Engineer: The target is single-stranded DNA-binding protein from Chloroflexota. The site mixes greasy and aromatic side chains on strands with charged groups and a polar loop, so a nanobody has to cover nonpolar surface without leaving buried polar atoms unpartnered.

The target sequence: MSLEMHVIGGYVGSDPETREVNGREEPQQVTSFSVAVNDSRRKDSPPTWYRVTAWNGLGNVVGQYVRKGDYVVVTADRLRVSTWEDRSGETRVTLELTASAVDFSANRRGETEAESEPKEEIPF

The starting nanobody: EVQLVESGGGLVQAGGSLRLFCAASGFTVSNYFMAWLRQAPGKRREWVALILSNGEALYADSVKDRFTISRDNAKNTVSLQMNSLKPEDTAIYFCARVQGFIADLWGQGTQVTVSS

Predicted complex (target, then binder):
């Protein structure tokens, strides 16, 4: 396959945050959140954490409907790695996805899904 | 006890090649993301290459197509093949284990010096 495509399924680690940023031609919105992915083939390994961003219309839907603890499936065509040193001197290594699609359950009618969130917290 | 030990650094002429090794003990490298980072004098530590637990490799733009990260599960090692080396590749190279969003285990580093 000459295309790069990433599909992950996991639990949202933090409520999405939406920001307006200046684009080249017009203002754009970007929504970001974290997703914890467990490896079903290696159940004793730690989860893999991804930082997911969604732009504009998709970002609005994510910001409106997705919450910490929800299960989501994210489709992205690009995976990037970013690194920085935090204030405590720890080197952060972040897997970043720009979502082309986010699939989430529409079963928030009783808000029971929010109580099944991951037990881990994301420092960012 | 868990630890990482880098080796294979040295002095090499520009355009040359070098292979770094990272030996892990106390844990299985294939269960984690493993990274190479580097730090040149007076500069911030920067990411070079990452190998995911599933074996997928990712590279910083500055080394893409010149460096190759690989993993030997039988020896529990990670290696970095560095080709077409440039003076700007001169740095201390560190092997690190990544858990969550943090490089939580580091080797001592190995010096790579590329002369012009």
């Amino acid at each position: 396959m000459s295309l790069e495509m990433h599909v992950i399924g996991g639990y949202v680690g933090s409520d999405p945050e939406t920001r307006e940023v200046n684009g080249r031609e017009e203002p754009q919105q970007v929504t970001s959140f974290s997703v914890a992915v467990n490896d079903s083939r290696r159940k004793d390994s730690p989860p893999t954490w991804y930082r997911v961003t969604a732009w504009n219309g998709l970002g609005n839907v994510v910001g409106q409907y997705v919450r910490k603890g929800d299960y989501v499936v994210v489709t992205a065509d690009r995976l990037r790695v970013s690194t920085w040193e935090d204030r405590s001197g720890e080197t952060r290594v972040t897997l970043e996805l720009t979502a082309s699609a986010v699939d989430f359950s529409a079963n928030r009618r009783g808000e029971t899904e929010a109580e099944s969130e991951p037990k881990e917290e994301i420092p960012f | 006890e868990v630890q990482l030990v880098e080796s294979g650094g040295g002095l090499v002429q520009a355009g040359g090649s070098l292979r770094l090794f990272c030996a892990a003990s106390g844990f299985t490298v294939s269960n984690y993301f493993m990274a190479w980072l580097r730090q040149a004098p007076g500069k911030r530590r920067e990411w070079v290459a990452l190998i995911l637990s599933n074996g997928e490799a990712l590279y910083a733009d500055s080394v893409k197509d010149r460096f190759t990260i690989s993993r030997d599960n039988a020896k529990n090692t990670v290696s970095l093949q560095m080709n077409s080396l440039k003076p700007e590749d001169t740095a201390i190279y560190f092997c690190a284990r990544v858990q969550g969003f943090i490089a939580d285990l580091w080797g001592q580093g190995t010096q790579v010096t590329v002369s012009s």

Analyst: All structures and outcomes here are computed predictions, and real binding may differ. At the start, the binder's Phe101 and Ala103 in CDR3 make backbone-to-backbone hydrogen bonds with target Val93 and Thr91. CDR1 meets target Pro46, Thr48 and Leu95, while CDR2 leucines cover target Val81 and Leu95.

Engineer: What does the first round, F33E+L52R+L58D+A103I, do?

Analyst: Predicted binding is weaker, so the starting design remains the incumbent. Binder Phe33 and Leu52 lie against target Leu95, and binder Leu58 against target Val81. Charges plausibly suit those nonpolar partners poorly, but isoleucine also adds bulk at a backbone pairing. The variant has no reliable placement, and the causes can't be separated.

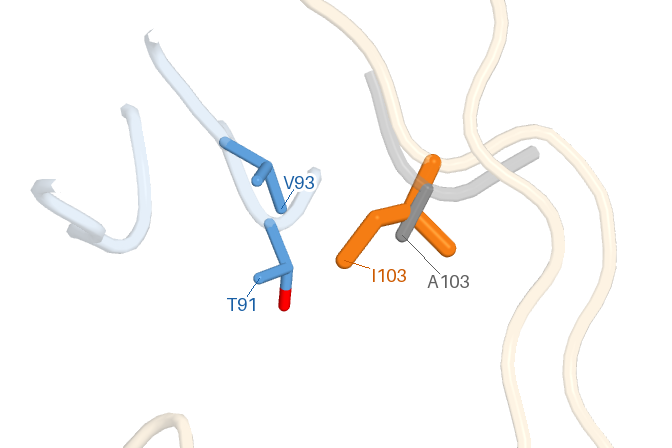
A103I is overlaid on the earlier pose near target Thr91 and Val93, with the old side chain gray, the new one orange and target residues blue. In every panel, a dashed line is a polar contact in that particular model; the description keeps to bonds found in a majority of the models.

Engineer: What about G100H+I102L in CDR3?

Analyst: This design is more likely to bind, by the model, and becomes the incumbent. Binder Gly100 only grazes target Trp49, whereas histidine rests against it and forms a hydrogen bond. Leu102 keeps isoleucine's contacts with target Glu90 and Arg92. Either edit could be responsible.

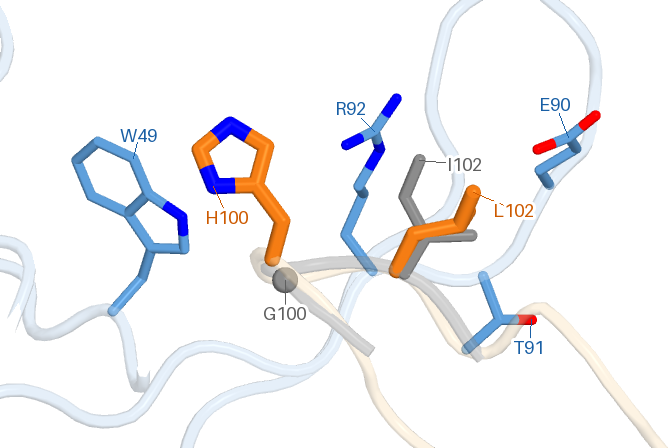
G100H+I102L is shown with target Trp49, Glu90, Thr91 and Arg92.

Engineer: And A103R, in the same loop?

Analyst: Predicted binding is much weaker. The binder's alanine sits against target Thr91 while their backbones hydrogen bond. With arginine the model finds no convincing arrangement, which suggests that this close approach leaves little room for a long side chain.

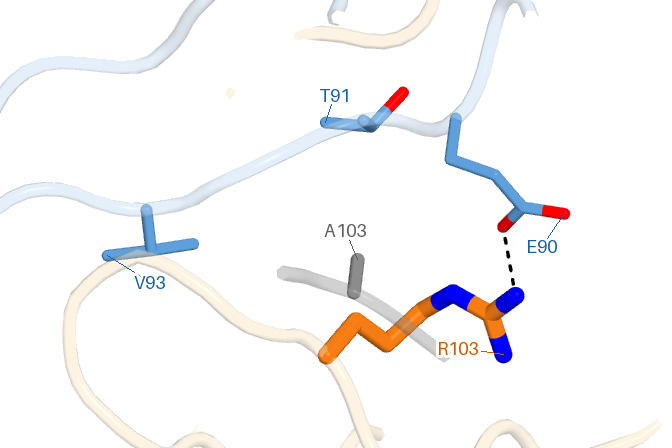
A103R is shown with target Glu90, Thr91 and Val93.

Engineer: How does S53R+L58K+F101W+L102S fare?

Analyst: It is far less likely to bind, by the model, and its placement is uncertain. In the incumbent, Phe101 nestles among target Ser34, Trp49, Tyr50, Arg51 and Thr94, where tryptophan may not fit. Lysine also replaces a leucine covering target Leu79 and Val81, so no single edit takes the blame.

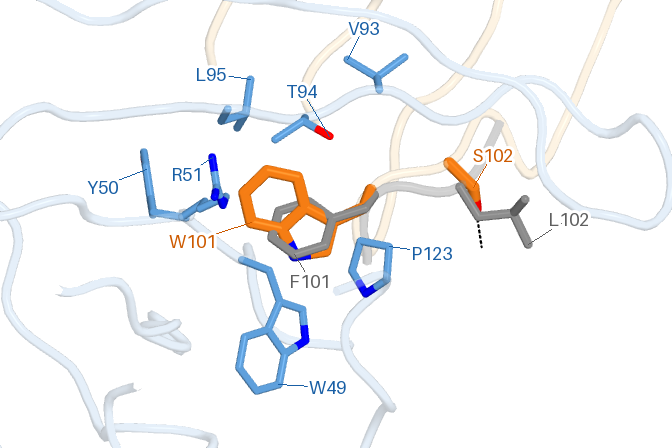
F101W+L102S appears with target residues including Trp49, Tyr50, Arg51 and Thr94.

Engineer: What comes of L58W+A103Q?

Analyst: Much weaker predicted binding, with no dependable pose. Both edits enlarge binder residues already in contact, Leu58 with target Leu79 and Val81, and Ala103 with target Thr91. Crowding at either spot is a reasonable guess.

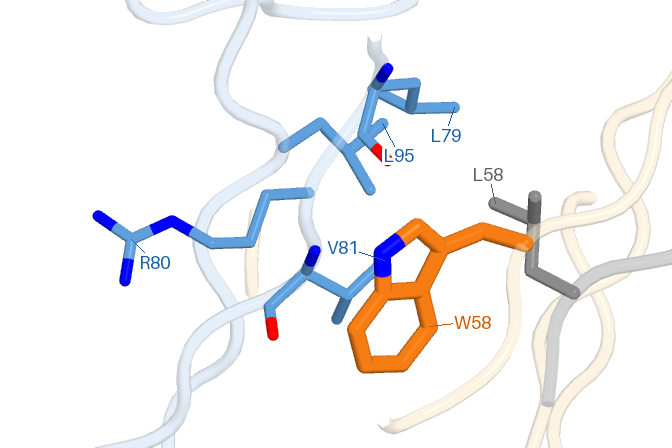
L58W is shown with target Leu79, Arg80, Val81 and Leu95.

Engineer: And N31H+H100G, in CDR1 and CDR3?

Analyst: Predicted binding is about the same, and the incumbent stays. The binder gives up hydrogen bonds from Asn31 to target Arg42 and from His100 to target Trp49, leaving only glancing contacts. Neither bond seems essential, which cautions against crediting histidine for the earlier gain.

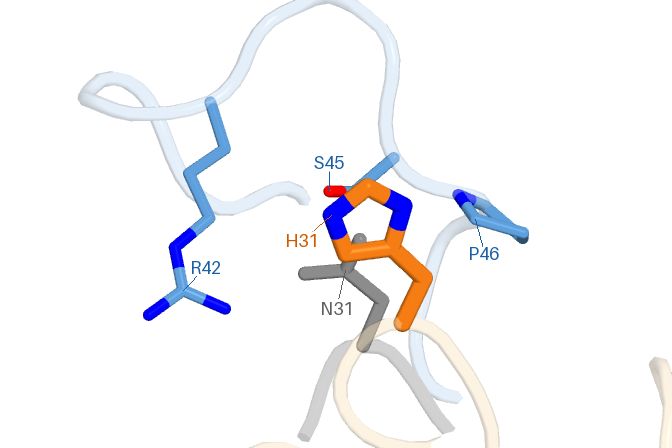
N31H is shown with target Arg42, Ser45 and Pro46.

Engineer: What does F33V do in CDR1?

Analyst: It makes predicted binding much stronger and is carried forward. Binder Phe33 presses on target Thr48 and Leu95, while valine hardly reaches them, and the hydrogen bond from binder His100 to target Trp49 disappears too. Those losses don't explain the gain. Perhaps the ring keeps the rest of the binder from settling.

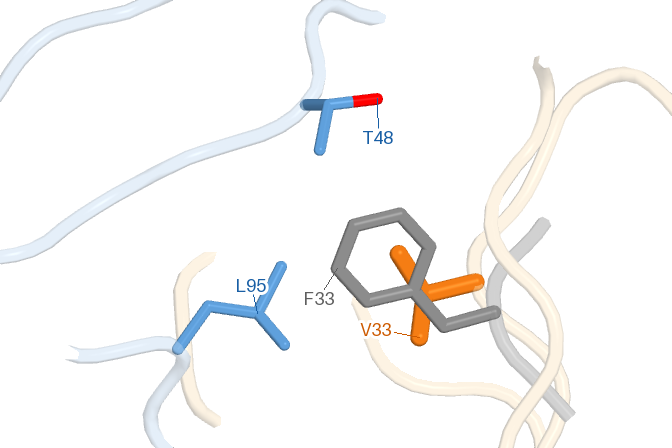
F33V is shown with target Thr48 and Leu95.

Engineer: How about Y32L+L102F?

Analyst: That variant is less likely to bind, by the model. Leucine retains binder Tyr32's contact with target Pro46, but Phe102 meets only target Arg92, where Leu102 also meets Glu90. Either that loss or removal of the tyrosine ring could matter.

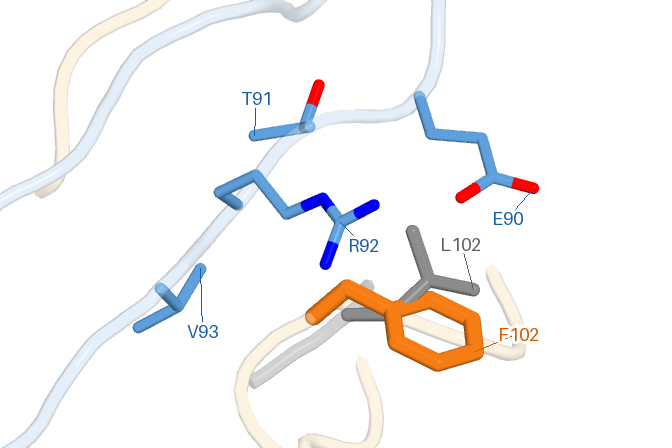
L102F is shown with target Glu90, Thr91, Arg92 and Val93.

Engineer: And S30D+N31W+L52V+S53P, across CDR1 and CDR2?

Analyst: Predicted binding is stronger, and all four edits enter the incumbent. Binder Asp30 turns a hydrogen bond with target Arg42 into a salt bridge. Trp31 gives up asparagine's bond to that arginine but spreads across target Asp44, Ser45 and Pro46. In CDR2, Val52 eases away from target Leu95, and Pro53 loses serine's hydrogen bond to target Thr48. A better hold on the target loop may account for the gain, though no edit is isolated.

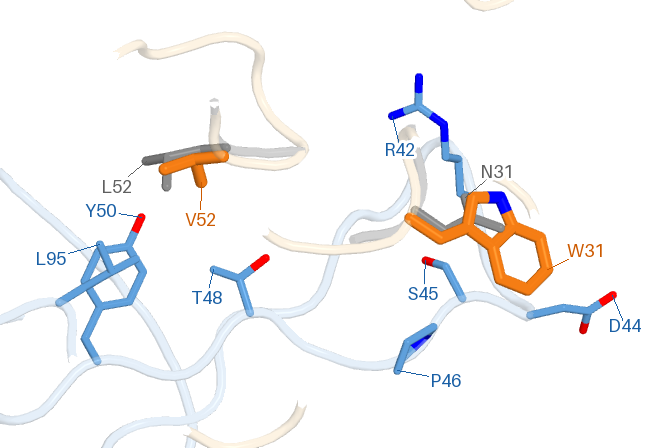
N31W+L52V appears with target Arg42, Asp44, Ser45, Pro46, Thr48, Tyr50 and Leu95.

Engineer: What happens with Y32A+L102N?

Analyst: Binding is predicted to weaken. Binder Ala32 loses the contact with target Pro46, as does the neighboring Trp31. Asn102 trades leucine's packing against target Glu90 and Arg92 for a hydrogen bond to Glu90. Other hydrogen bonds appear too, but apparently they don't repay the lost packing.

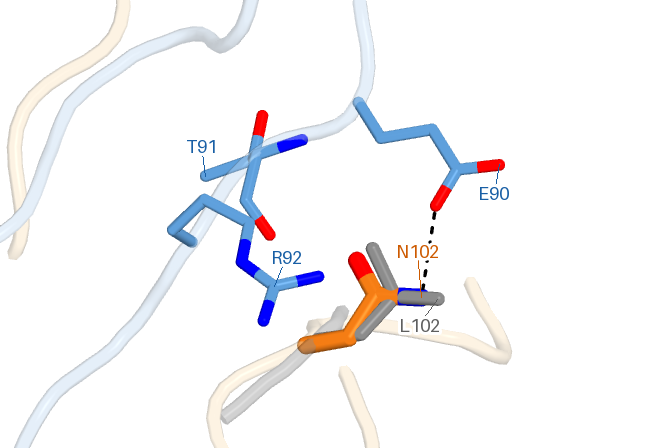
L102N is shown with target Glu90, Thr91 and Arg92.

Engineer: And the round with W31N+E56L?

Analyst: Predicted binding is essentially unchanged, so neither edit is kept. Binder Asn31 covers only Ser45 of the target loop, and position 56 in CDR2 just brushes target Leu79 with either side chain. Tryptophan's broader contact therefore looks dispensable, unless the edits offset each other.

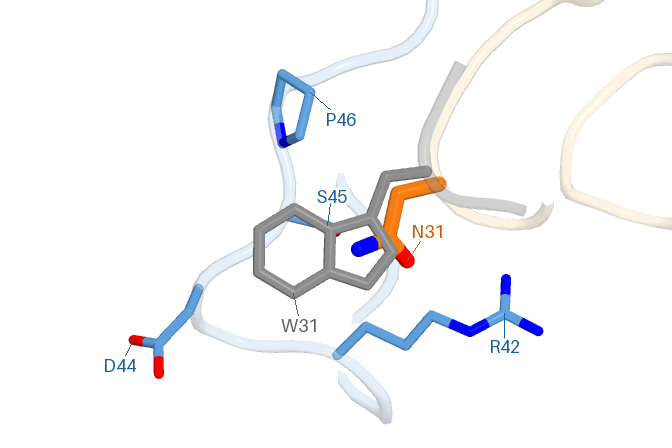
W31N is shown with target Arg42, Asp44, Ser45 and Pro46.

Engineer: What about N54Q+A103E?

Analyst: By the model, it is far less likely to bind. Position 54 in CDR2 stays marginal, but binder Glu103 loses the backbone bond and packing with target Thr91. The binder shifts, gaining framework contacts while its Phe101 leaves target Ser34, Tyr50 and Arg51. Disrupted CDR3 pairing is the likelier cause, given the result for A103R.

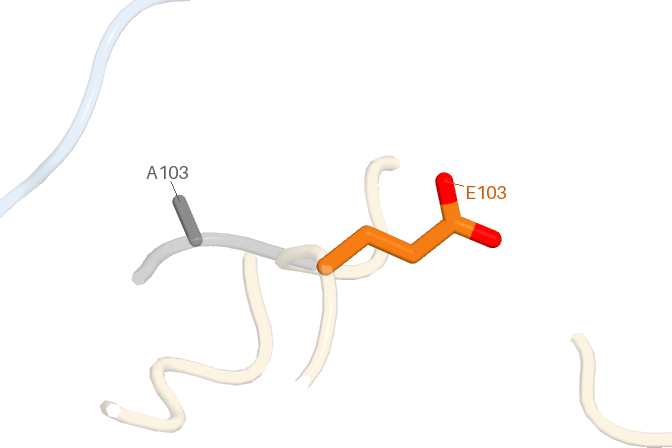
A103E is shown with the old binder laid onto the new pose and no target residue near enough to draw.

Engineer: How does D30S+W31N+V33A+H100P turn out?

Analyst: Predicted binding is much weaker. Binder Ser30 loses the salt bridge to target Arg42, Asn31 covers less of the loop, and Ala33 lacks even valine's light contact. Pro100 still meets target Trp49 but may constrain the CDR3 backbone awkwardly. Their separate shares are unknown.

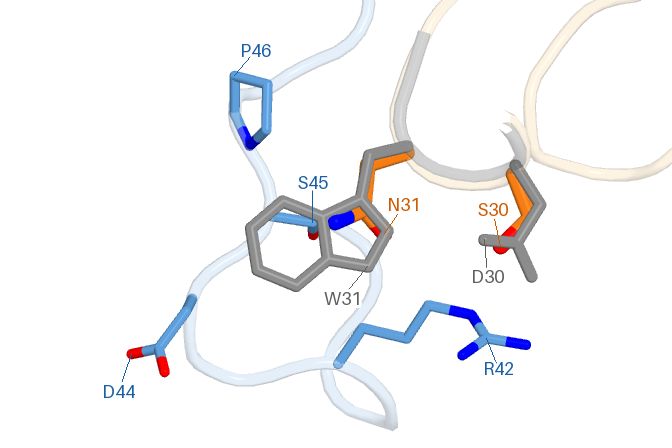
D30S+W31N appears with target Arg42, Asp44, Ser45 and Pro46.

Engineer: And Y32L+L102V?

Analyst: The model makes this one less likely to bind. Binder Leu32 still touches target Pro46, and Val102 still touches target Glu90 and Arg92, while binder Trp31 moves from target Asp44 toward Arg42. Such similar contacts offer no clear explanation.

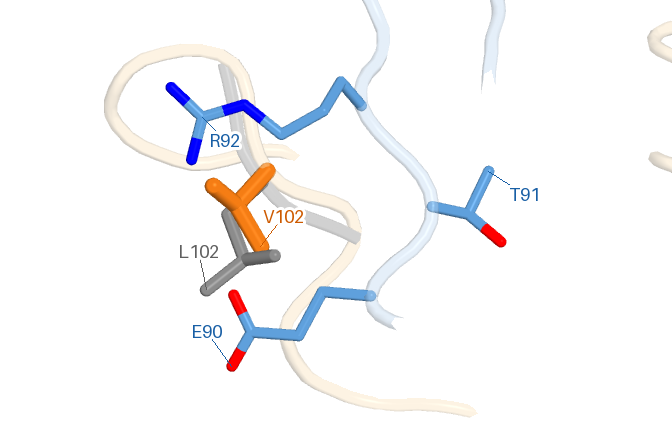
L102V is shown with target Glu90, Thr91 and Arg92.

Engineer: What does V52F do in CDR2?

Analyst: It weakens predicted binding. Phenylalanine leans on target Thr48 and Leu95, which valine only skims, but binder Leu50 loses its own contact with Leu95. As at binder position 33, a ring against this patch may obstruct its neighbors.

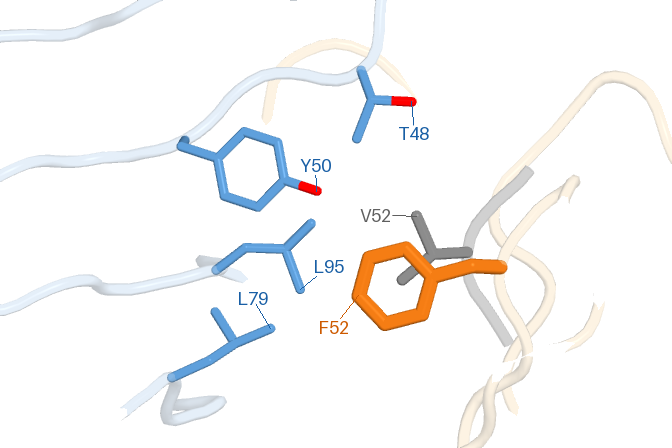
V52F is shown with target Thr48, Tyr50, Leu79 and Leu95.

Engineer: And Y32R, in CDR1?

Analyst: Predicted binding is weaker. Arginine still reaches target Pro46, but binder Trp31 leaves target Asp44 and Pro46 for Arg42. This lone edit suggests that tyrosine, whose flat ring suits a proline partner, also helps position its neighbor.

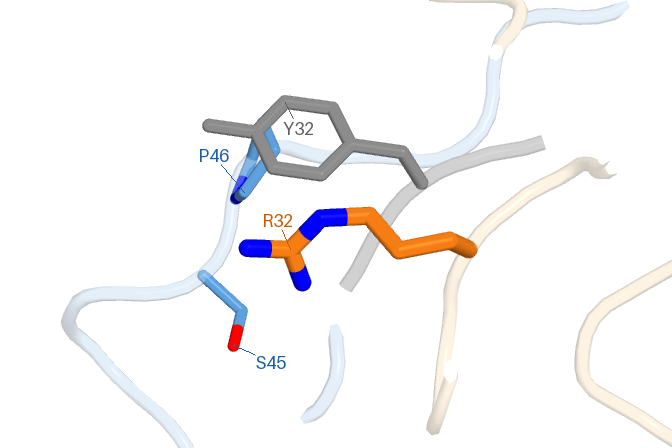
Y32R is shown with target Ser45 and Pro46.

Engineer: What comes of Y32M+L58Y+H100Y+F101D?

Analyst: It is much less likely to bind, by the model, and can't be placed with confidence. Aspartate puts a charge where the binder's Phe101 ring lies against target Trp49 and Tyr50. Burying it would probably be costly, although the other three edits also alter contacting residues.

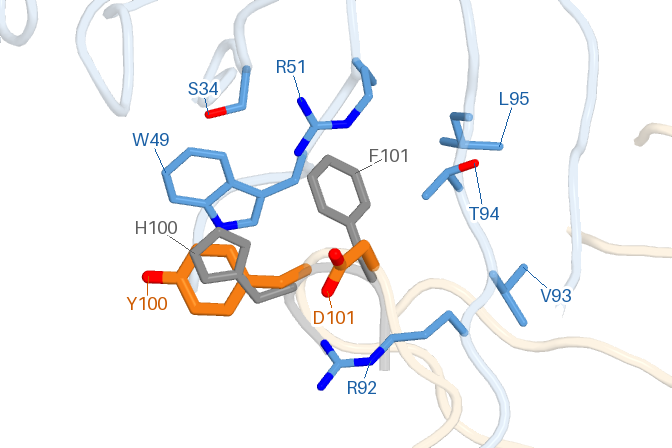
H100Y+F101D is overlaid on the earlier pose, with target residues including Ser34, Trp49, Arg51 and Val93.

Engineer: How about Y32L+L50F+F101G+L102M?

Analyst: Predicted binding is far weaker, with no trustworthy pose. Glycine removes the binder's Phe101 ring and may loosen the backbone that pairs with target Val93. Phe50 adds bulk where leucine covers target Val81 and Leu95. Any of the four edits may contribute.

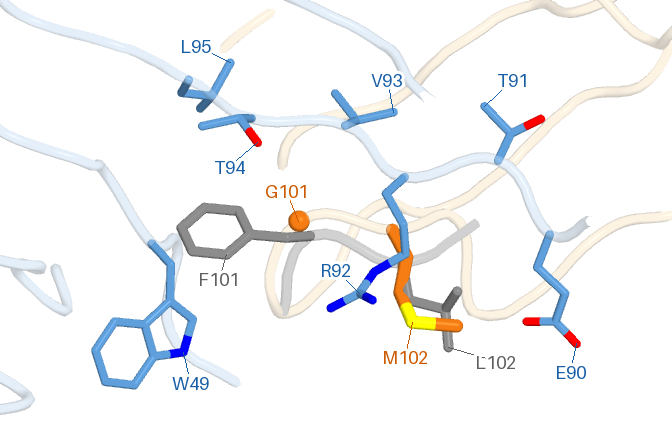
F101G+L102M appears with target residues including Trp49, Glu90, Arg92 and Val93.

Engineer: Which design comes out best overall?

Analyst: The incumbent carrying S30D+N31W+F33V+L52V+S53P+G100H+I102L. Its predicted binding is much stronger than the starting design's, and its interface is modelled with confidence.

Its sequence: EVQLVESGGGLVQAGGSLRLFCAASGFTVDWYVMAWLRQAPGKRREWVALIVPNGEALYADSVKDRFTISRDNAKNTVSLQMNSLKPEDTAIYFCARVQHFLADLWGQGTQVTVSS

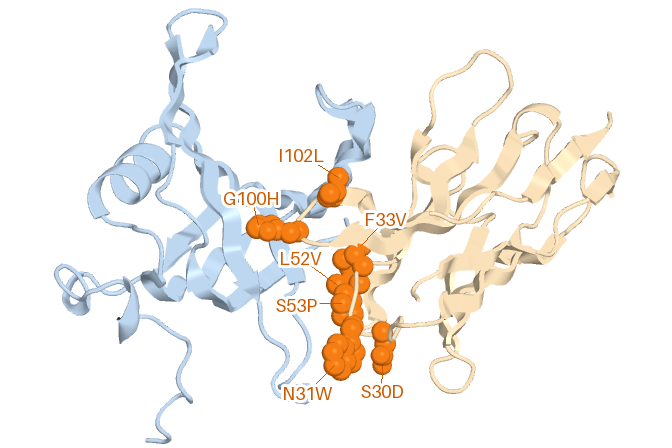
The whole final complex is shown with the target pale blue, the binder pale orange and side chains that differ from the start as orange spheres.

Engineer: So what does this target want from a binder?

Analyst: The predictions favor a CDR3 that pairs its backbone with target Thr91 and Val93. That goes with phenylalanine at binder position 101, against target Trp49 and Tyr50, leucine at 102 and a small alanine at 103. Every variant replacing Phe101 or enlarging Ala103 has weaker predicted binding, though only A103R stands alone.

They also favor nonpolar cover for target Leu79, Val81 and Leu95, supplied by binder Leu50 and Leu58. Binder Trp47, Val98 and Trp106 add packing but are never varied. In CDR1, the preference is for aromatic Tyr32 against target Pro46 and, less certainly, acidic Asp30 beside target Arg42. Binder positions 31 and 100 appear more tolerant.

Near target Thr48 and Leu95, the predictions prefer valine to phenylalanine at binder positions 33 and 52, with no evidence that smaller still is better. They argue against crowding that patch, putting charges on the nonpolar surface, or disturbing the CDR3 backbone pairing.